# A nanobody against the molybdopterin synthase sulfur carrier subunit

A helical valine, one turn from a glutamate, offers a hydrophobic foothold on the target, the molybdopterin synthase sulfur carrier subunit from Bacteroidota. All structures and changes in binding here are computed from modelled interfaces, not measured.

Target sequence: MEVKVIAFGKVAEITGKEFSVTASDTDTLKEQLAVQFPQLADMKFAVALNKRVTEENRVLSNNDTVALMPPYSGG

Starting nanobody: QVQLQESGGGLVQAGGSLRLSCAASGNISSIKYMGWYRQAPGKEREFVAGIGPSFILYADSVKGRFTISRDNAKNTVYLQMNSLKPEDTAVYYCAALLKYRGRTYWGQGTQVTVSS

Folding the sequences together gives this model.
Amino acid sequence: MEVKVIAFGKVAEITGKEFSVTASDTDTLKEQLAVQFPQLADMKFAVALNKRVTEENRVLSNNDTVALMPPYSGG
Amino acid sequence: QVQLQESGGGLVQAGGSLRLSCAASGNISSIKYMGWYRQAPGKEREFVAGIGPSFILYADSVKGRFTISRDNAKNTVYLQMNSLKPEDTAVYYCAALLKYRGRTYWGQGTQVTVSS
Repeated sequence: MEVKVIAFGKVAEITGKEFSVTASDTDTLKEQLAVQFPQLADMKFAVALNKRVTEENRVLSNNDTVALMPPYSGG
Repeated sequence: QVQLQESGGGLVQAGGSLRLSCAASGNISSIKYMGWYRQAPGKEREFVAGIGPSFILYADSVKGRFTISRDNAKNTVYLQMNSLKPEDTAVYYCAALLKYRGRTYWGQGTQVTVSS
């Protein structure tokens, strides 16, 4: 499954803002990113699938959008 | 603690081949992912290839020329580098990741020099 990834904040500084990934599910996507970008392995970030934050593994479909968001940075 | 030791670097002419090895030792039972990265002088370290239980990834610049493989019984990852170019000259680092949000362990690096 090819999905669009949109990254924000510190995550985007590491990965770039927008790119594509081929993965079967959100757990595999996170694992591939951690291998490709080792700085993410030590970083907490949230994953949203099609604008819904998910903590559980979700199956990906073609044309899904995954957002990568750093932890809240409240003031 | 995990220790990683790279070997197999050296000087080779363009078009040649080298095979890098990275042996892991210590508390290795939790290693899920391993990868190769490289850093040329004056540049940032970049991803080369990675291997996990369900995937293998390559940087676009090495696809078709480099092959990553893993021998779990020996806790060793390999990088077969074929059709080497001067642009591949760098210190090559091995890394091991326990999980996508765990600690990353790095080797000391091995120099690969490709002459034209």

Numbering is sequential along each chain. The target's valine, Val35, initially meets the binder's Tyr33, Phe47 and Phe55, and its backbone hydrogen-bonds to binder Tyr37. The target's glutamate, Glu31, hydrogen-bonds to Tyr33. All substitutions are in the binder, and each step is compared with the running best.

## Lys99 to Leu

Substituting leucine for Lys99 in CDR3 is predicted to improve binding. The lysine has no lasting contact, whereas leucine lies against target Glu31 and Ala34, probably a better match for their exposed carbon atoms. Binder Leu97 shifts from target Ala34 to Pro38, and binder Tyr100 loses its packing with Lys30 and Glu31. Leu99 is carried forward.

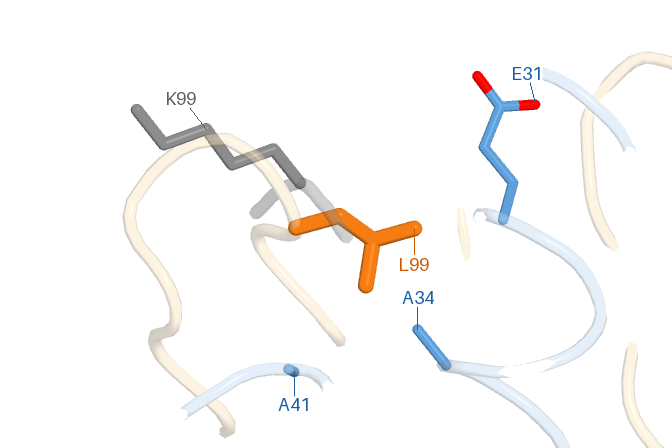
Lys99 to Leu beside Glu31, Ala34 and Ala41, with the old side chain gray, the new one orange and target residues blue. These views use one predicted model apiece and draw its polar contacts as dashes; a bond that most other predictions lack is treated as absent in the text.

## Gly102 to Arg, Thr104 to Val

This CDR3 pair ranks higher and joins the running best. Where glycine only grazes the target, Arg102 rests along Asp42 and Lys44, despite the lysine's like charge. Val104, unlike threonine, brushes target Pro38 and Ala41, and binder Leu99 gains Ala41. Broader packing may explain the gain, though neither substitution is isolated.

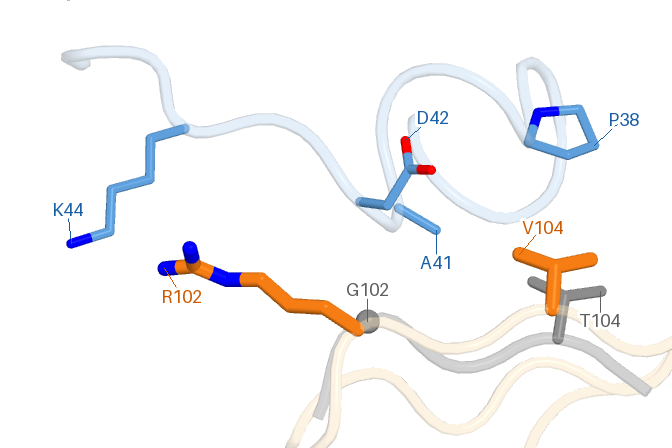
Gly102 to Arg and Thr104 to Val, with target Pro38, Ala41, Asp42 and Lys44.

## Leu98 to Asp

Predicted binding is essentially unchanged with aspartate at CDR3 position 98. Neither residue engages the target, although neighbouring Leu97 gains target Ala34, Val35 and Ala41. Leu98 stays.

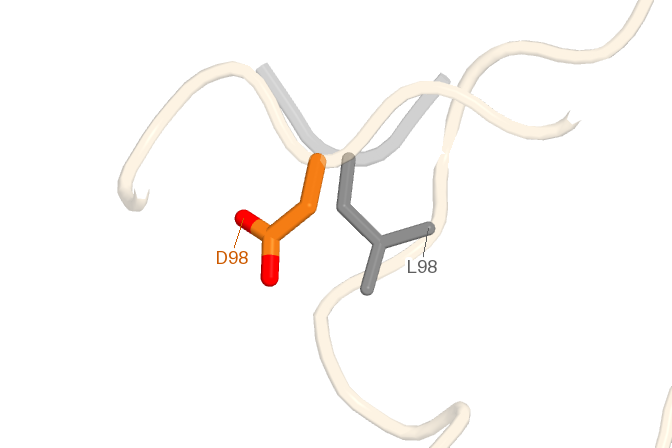
Leu98 to Asp, with no target residue close enough to draw.

## Met34 to Asn, Gly50 to Phe, Leu57 to Val

Together these rank far lower, and the model cannot place the binder reliably. In the running best, Met34 (CDR1) and Gly50 (CDR2) skim target Val35, while Leu57 (CDR2) meets Gln32. A ring replacing glycine could crowd the helix, but any of the three may contribute.

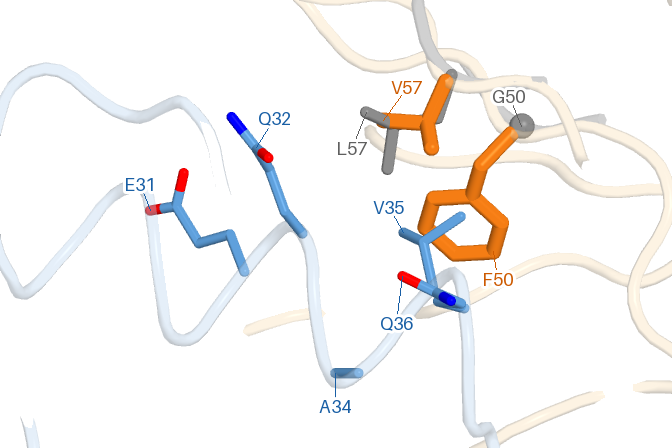
Leu57 to Val and Gly50 to Phe, overlaid on the earlier pose near target Gln32, Val35 and Gln36.

## Tyr33 to Arg, Phe55 to Glu

The variant is predicted to bind far worse, with no dependable pose. Both original rings, in CDR1 and CDR2, cover target Glu31 and Val35. Charged replacements probably suit the valine poorly, and Glu55 could also repel Glu31.

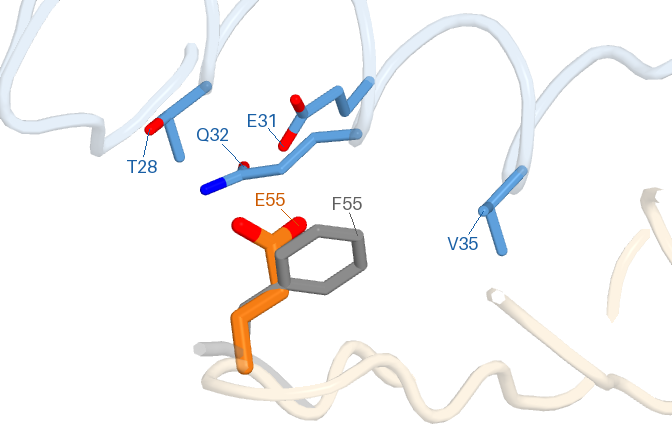
Phe55 to Glu, overlaid on the earlier pose with target Thr28, Glu31, Gln32 and Val35.

## Pro53 to Arg, Ile56 to Thr

These CDR2 substitutions rank about level and are not kept. Neither original residue holds a contact. Arg53 only grazes target Glu31 and Thr56 stays clear, while binder Leu97 gains Ala34 and Val35.

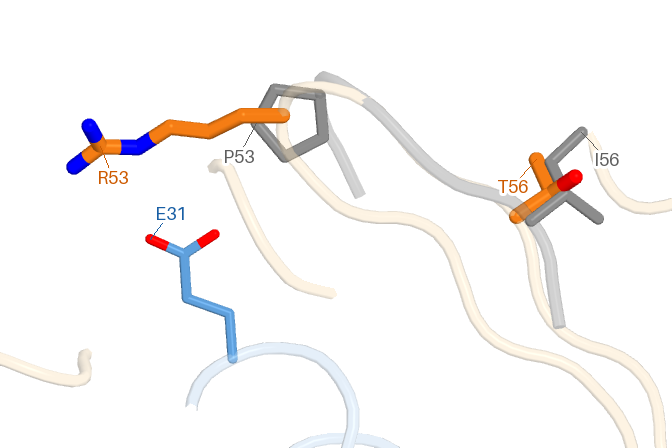
Pro53 to Arg and Ile56 to Thr, with target Glu31.

## Ser54 to Arg

Arginine at CDR2 position 54 leaves predicted binding about the same. Serine just brushes target Thr28, whereas arginine hydrogen-bonds to it and forms salt bridges with Asp25 and Glu31. The cost of shedding water may offset these bonds. The running best keeps serine.

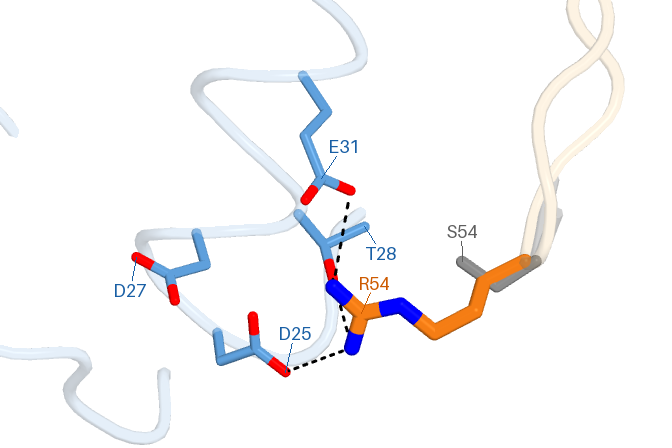
Ser54 to Arg, with target Asp25, Asp27, Thr28 and Glu31.

## Tyr33 to His, Gly50 to Met

Predicted binding is sharply reduced by this pair, and the pose becomes uncertain. Histidine offers target Val35 a smaller, more polar ring, while methionine adds bulk where glycine lies close to that valine. Either could be responsible.

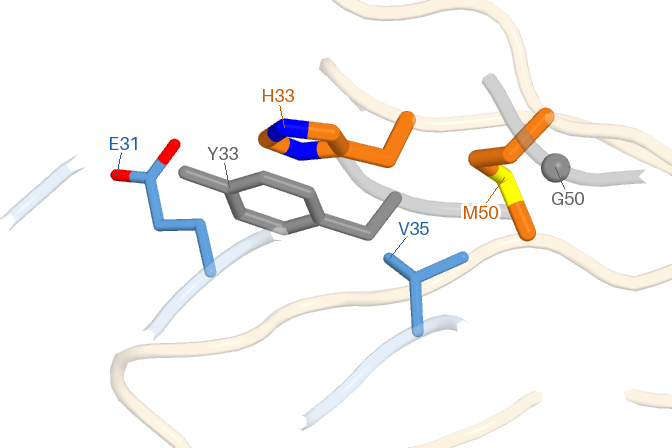
Tyr33 to His and Gly50 to Met, with target Glu31 and Val35.

## Leu57 to Tyr, Leu97 to Val, Leu99 to Gly

This combination underperforms badly in silico. Position 57 moves from target Gln32 to Gln36, and position 97 from Pro38 to Ala34 and Val35. Gly99 keeps only faint contact with Glu31, Ala34 and Ala41. Binder Phe55 loses Glu31 and Arg102 loses Asp42, though Tyr100 gains Lys30 and Phe45. The gap left by Leu99 is a plausible cause.

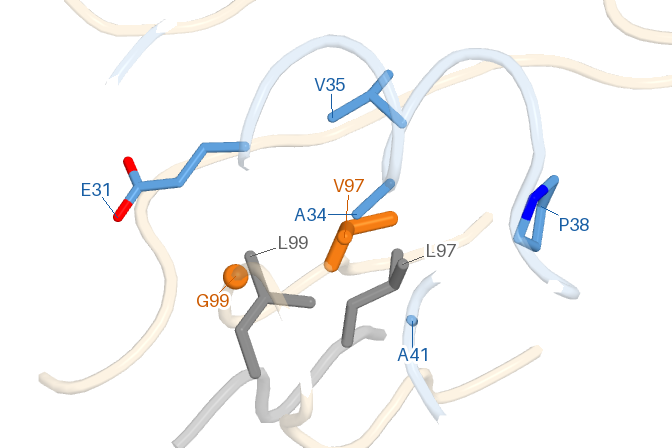
Leu99 to Gly and Leu97 to Val, with target Glu31, Ala34, Val35, Pro38 and Ala41.

## Leu97 to Tyr, Arg102 to Lys, Val104 to Ile

These CDR3 substitutions are predicted to impair binding severely. Tyr97 trades target Pro38 for Ala34, Val35 and Ala41, and Ile104 sits more firmly on Pro38 and Ala41. However, Lys102 hardly reaches Asp42 and Lys44, and binder Leu99 loses both alanines. The bulkier residues may displace their neighbour.

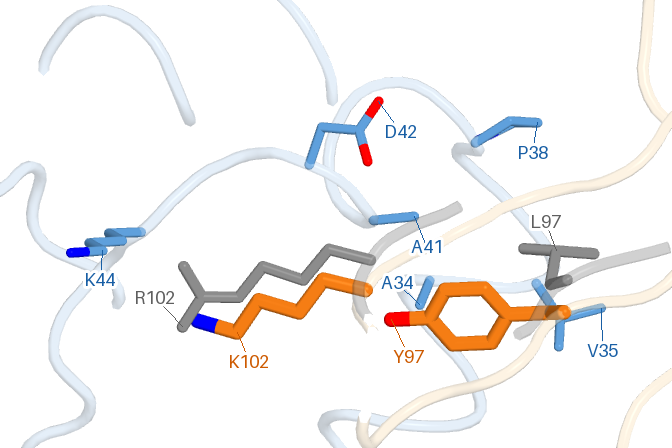
Arg102 to Lys and Leu97 to Tyr, with target Ala34, Val35, Pro38, Ala41, Asp42 and Lys44.

## Tyr33 to Gln, Phe55 to Ser

The pair ranks far lower and yields no trustworthy pose. Polar side chains replace both rings over target Glu31 and Val35. They are uncharged, which suggests that losing hydrophobic cover is damaging in itself.

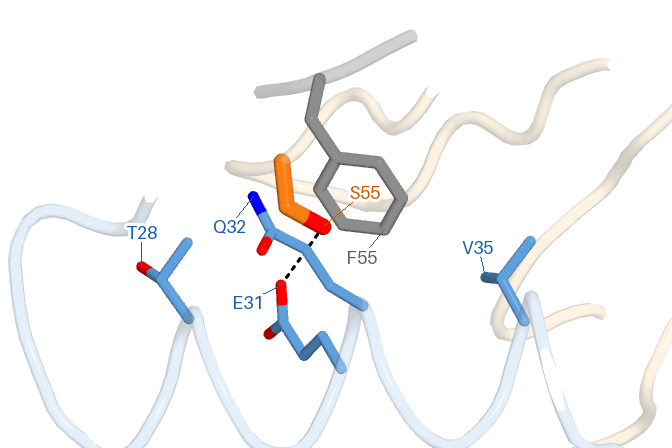
Phe55 to Ser, with target Thr28, Glu31, Gln32 and Val35.

## Ile51 to Ala, Leu99 to Trp

With these substitutions, predicted binding is greatly reduced. Ala51 in CDR2 loses isoleucine's light touch on target Val35. Trp99 retains Glu31 and Ala34 but not Ala41, and binder Lys32 gains a salt bridge to Glu31. Tryptophan may fit poorly, or alanine may weaken CDR2's support.

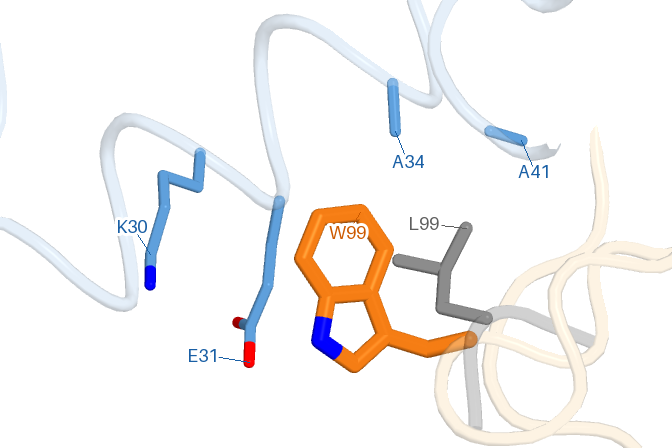
Leu99 to Trp, with target Lys30, Glu31, Ala34 and Ala41.

## Tyr33 to Lys, Leu97 to Ala

This variant is predicted to bind much worse, and its placement is unresolved. Lysine would bring charge beside target Val35, and alanine shortens the side chain that meets Pro38. Both plausibly erode hydrophobic packing.

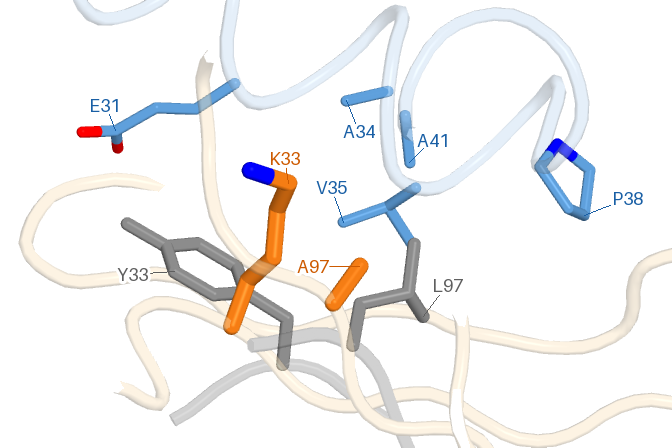
Tyr33 to Lys and Leu97 to Ala, with target Glu31, Ala34, Val35, Pro38 and Ala41.

## Met34 to Tyr

Tyrosine at binder position 34 ranks about equally. Like methionine, it only skims target Val35, while binder Leu99 loses Ala41. Met34 remains.

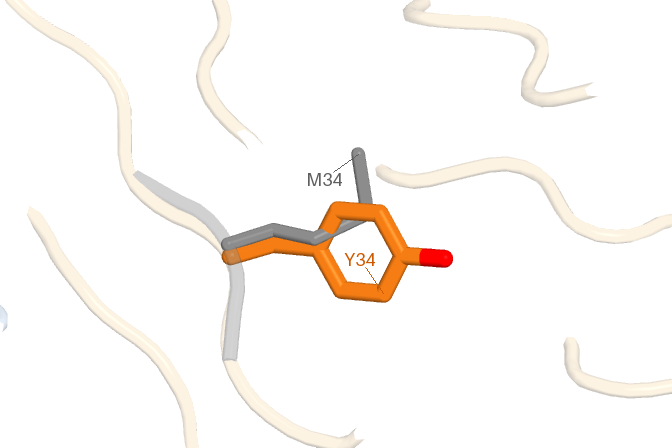
Met34 to Tyr, with no target residue near enough to show.

## Arg103 to Val

Replacing Arg103 in CDR3 with valine makes little difference to predicted binding. Neither side chain holds a target contact, and arginine is retained.

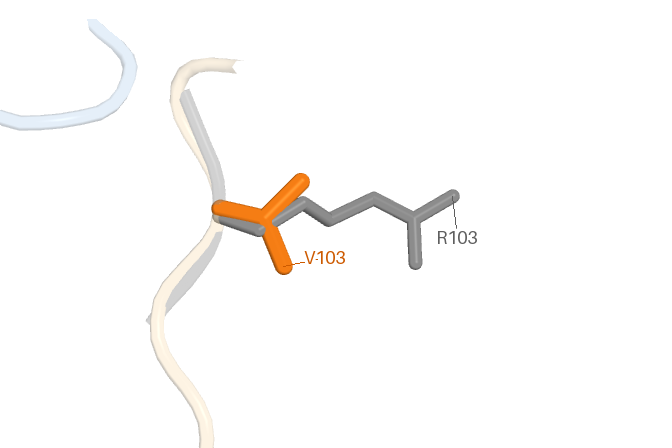
Arg103 to Val, with no target residue within drawing range.

## Ile28 to Leu, Tyr33 to Val, Ser54 to Arg

This trio outperforms the running best in silico and replaces it. Position 28 in CDR1 stays clear of the target. Val33 gives up tyrosine's hydrogen bond but still contacts target Glu31 and Val35, while Arg54 forms a salt bridge with Asp25 and a hydrogen bond with Thr28. Binder Tyr37 and Leu97 gain packing with Val35, and Leu97 also with Ala34.

Arg54 alone ranked level, so the gain seems to need its partners. Unlike the polar residues tried at 33, valine preserves hydrophobic contact, and its small size may let the helix settle closer.

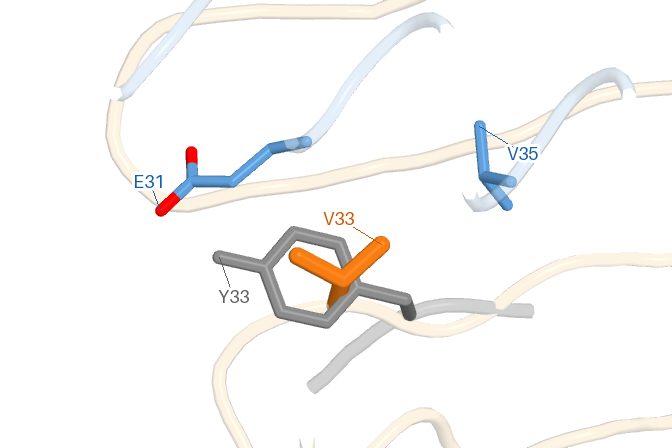
Tyr33 to Val, with target Glu31 and Val35.

## Ile31 to Val, Pro53 to Arg, Arg103 to Val

Predicted binding holds roughly steady, and these are not adopted. Position 31 in CDR1 remains out of contact, Arg53 loses proline's slight touch on target Glu31, and position 103 brushes Ala41 either way. Binder Arg54 loses its hydrogen bond to Thr28.

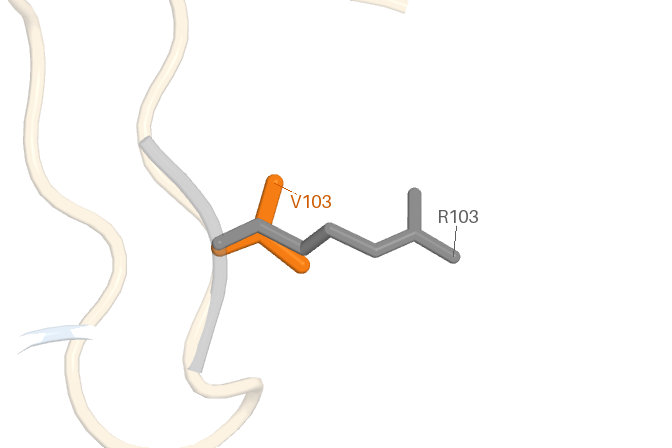
Arg103 to Val, with no target residue close enough to appear.

## Lys32 to Arg

Arginine at CDR1 position 32 ranks about the same. It forms a salt bridge with target Glu31 that lysine lacks, again suggesting that an extra charge pair adds little here. Lys32 stays.

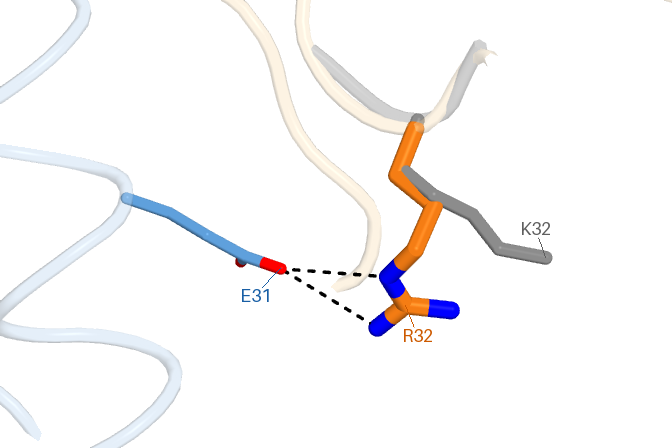
Lys32 to Arg, with target Glu31.

## The final design and what the target favors

The best design carries Leu28, Val33, Arg54, Leu99, Arg102 and Val104. It ranks far higher than the start, with a confidently predicted interface.

Final sequence: QVQLQESGGGLVQAGGSLRLSCAASGNLSSIKVMGWYRQAPGKEREFVAGIGPRFILYADSVKGRFTISRDNAKNTVYLQMNSLKPEDTAVYYCAALLLYRRRVYWGQGTQVTVSS

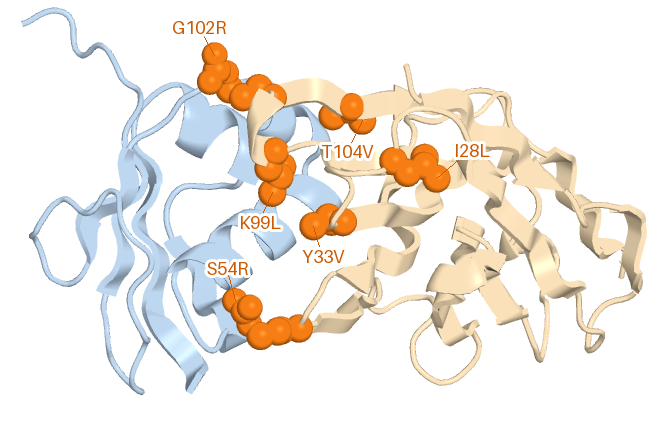
The final complex, with the target pale blue, the binder pale orange and side chains that differ from the start as orange spheres.

The predictions favor hydrophobic cover of the target's helical face. Binder Val33, Tyr37, Phe47, Phe55 and Leu97 surround target Val35, with Leu57 at Gln36 and Trp106 at Pro38. Medium aliphatic residues suit positions 97 and 99, over target Ala34 and Ala41, and Leu99 is the only gain traced to a single substitution. At the edges, long arginines fit at 102, along target Asp42 to Lys44, and at 54, beside Asp25 and Thr28, although added salt bridges alone bring no predicted gain.

The models disfavor polar or charged residues at binder positions 33 and 55, bulk at 50, and much larger or smaller residues at 97 and 99. These warnings come from combined substitutions, so each position's share remains uncertain.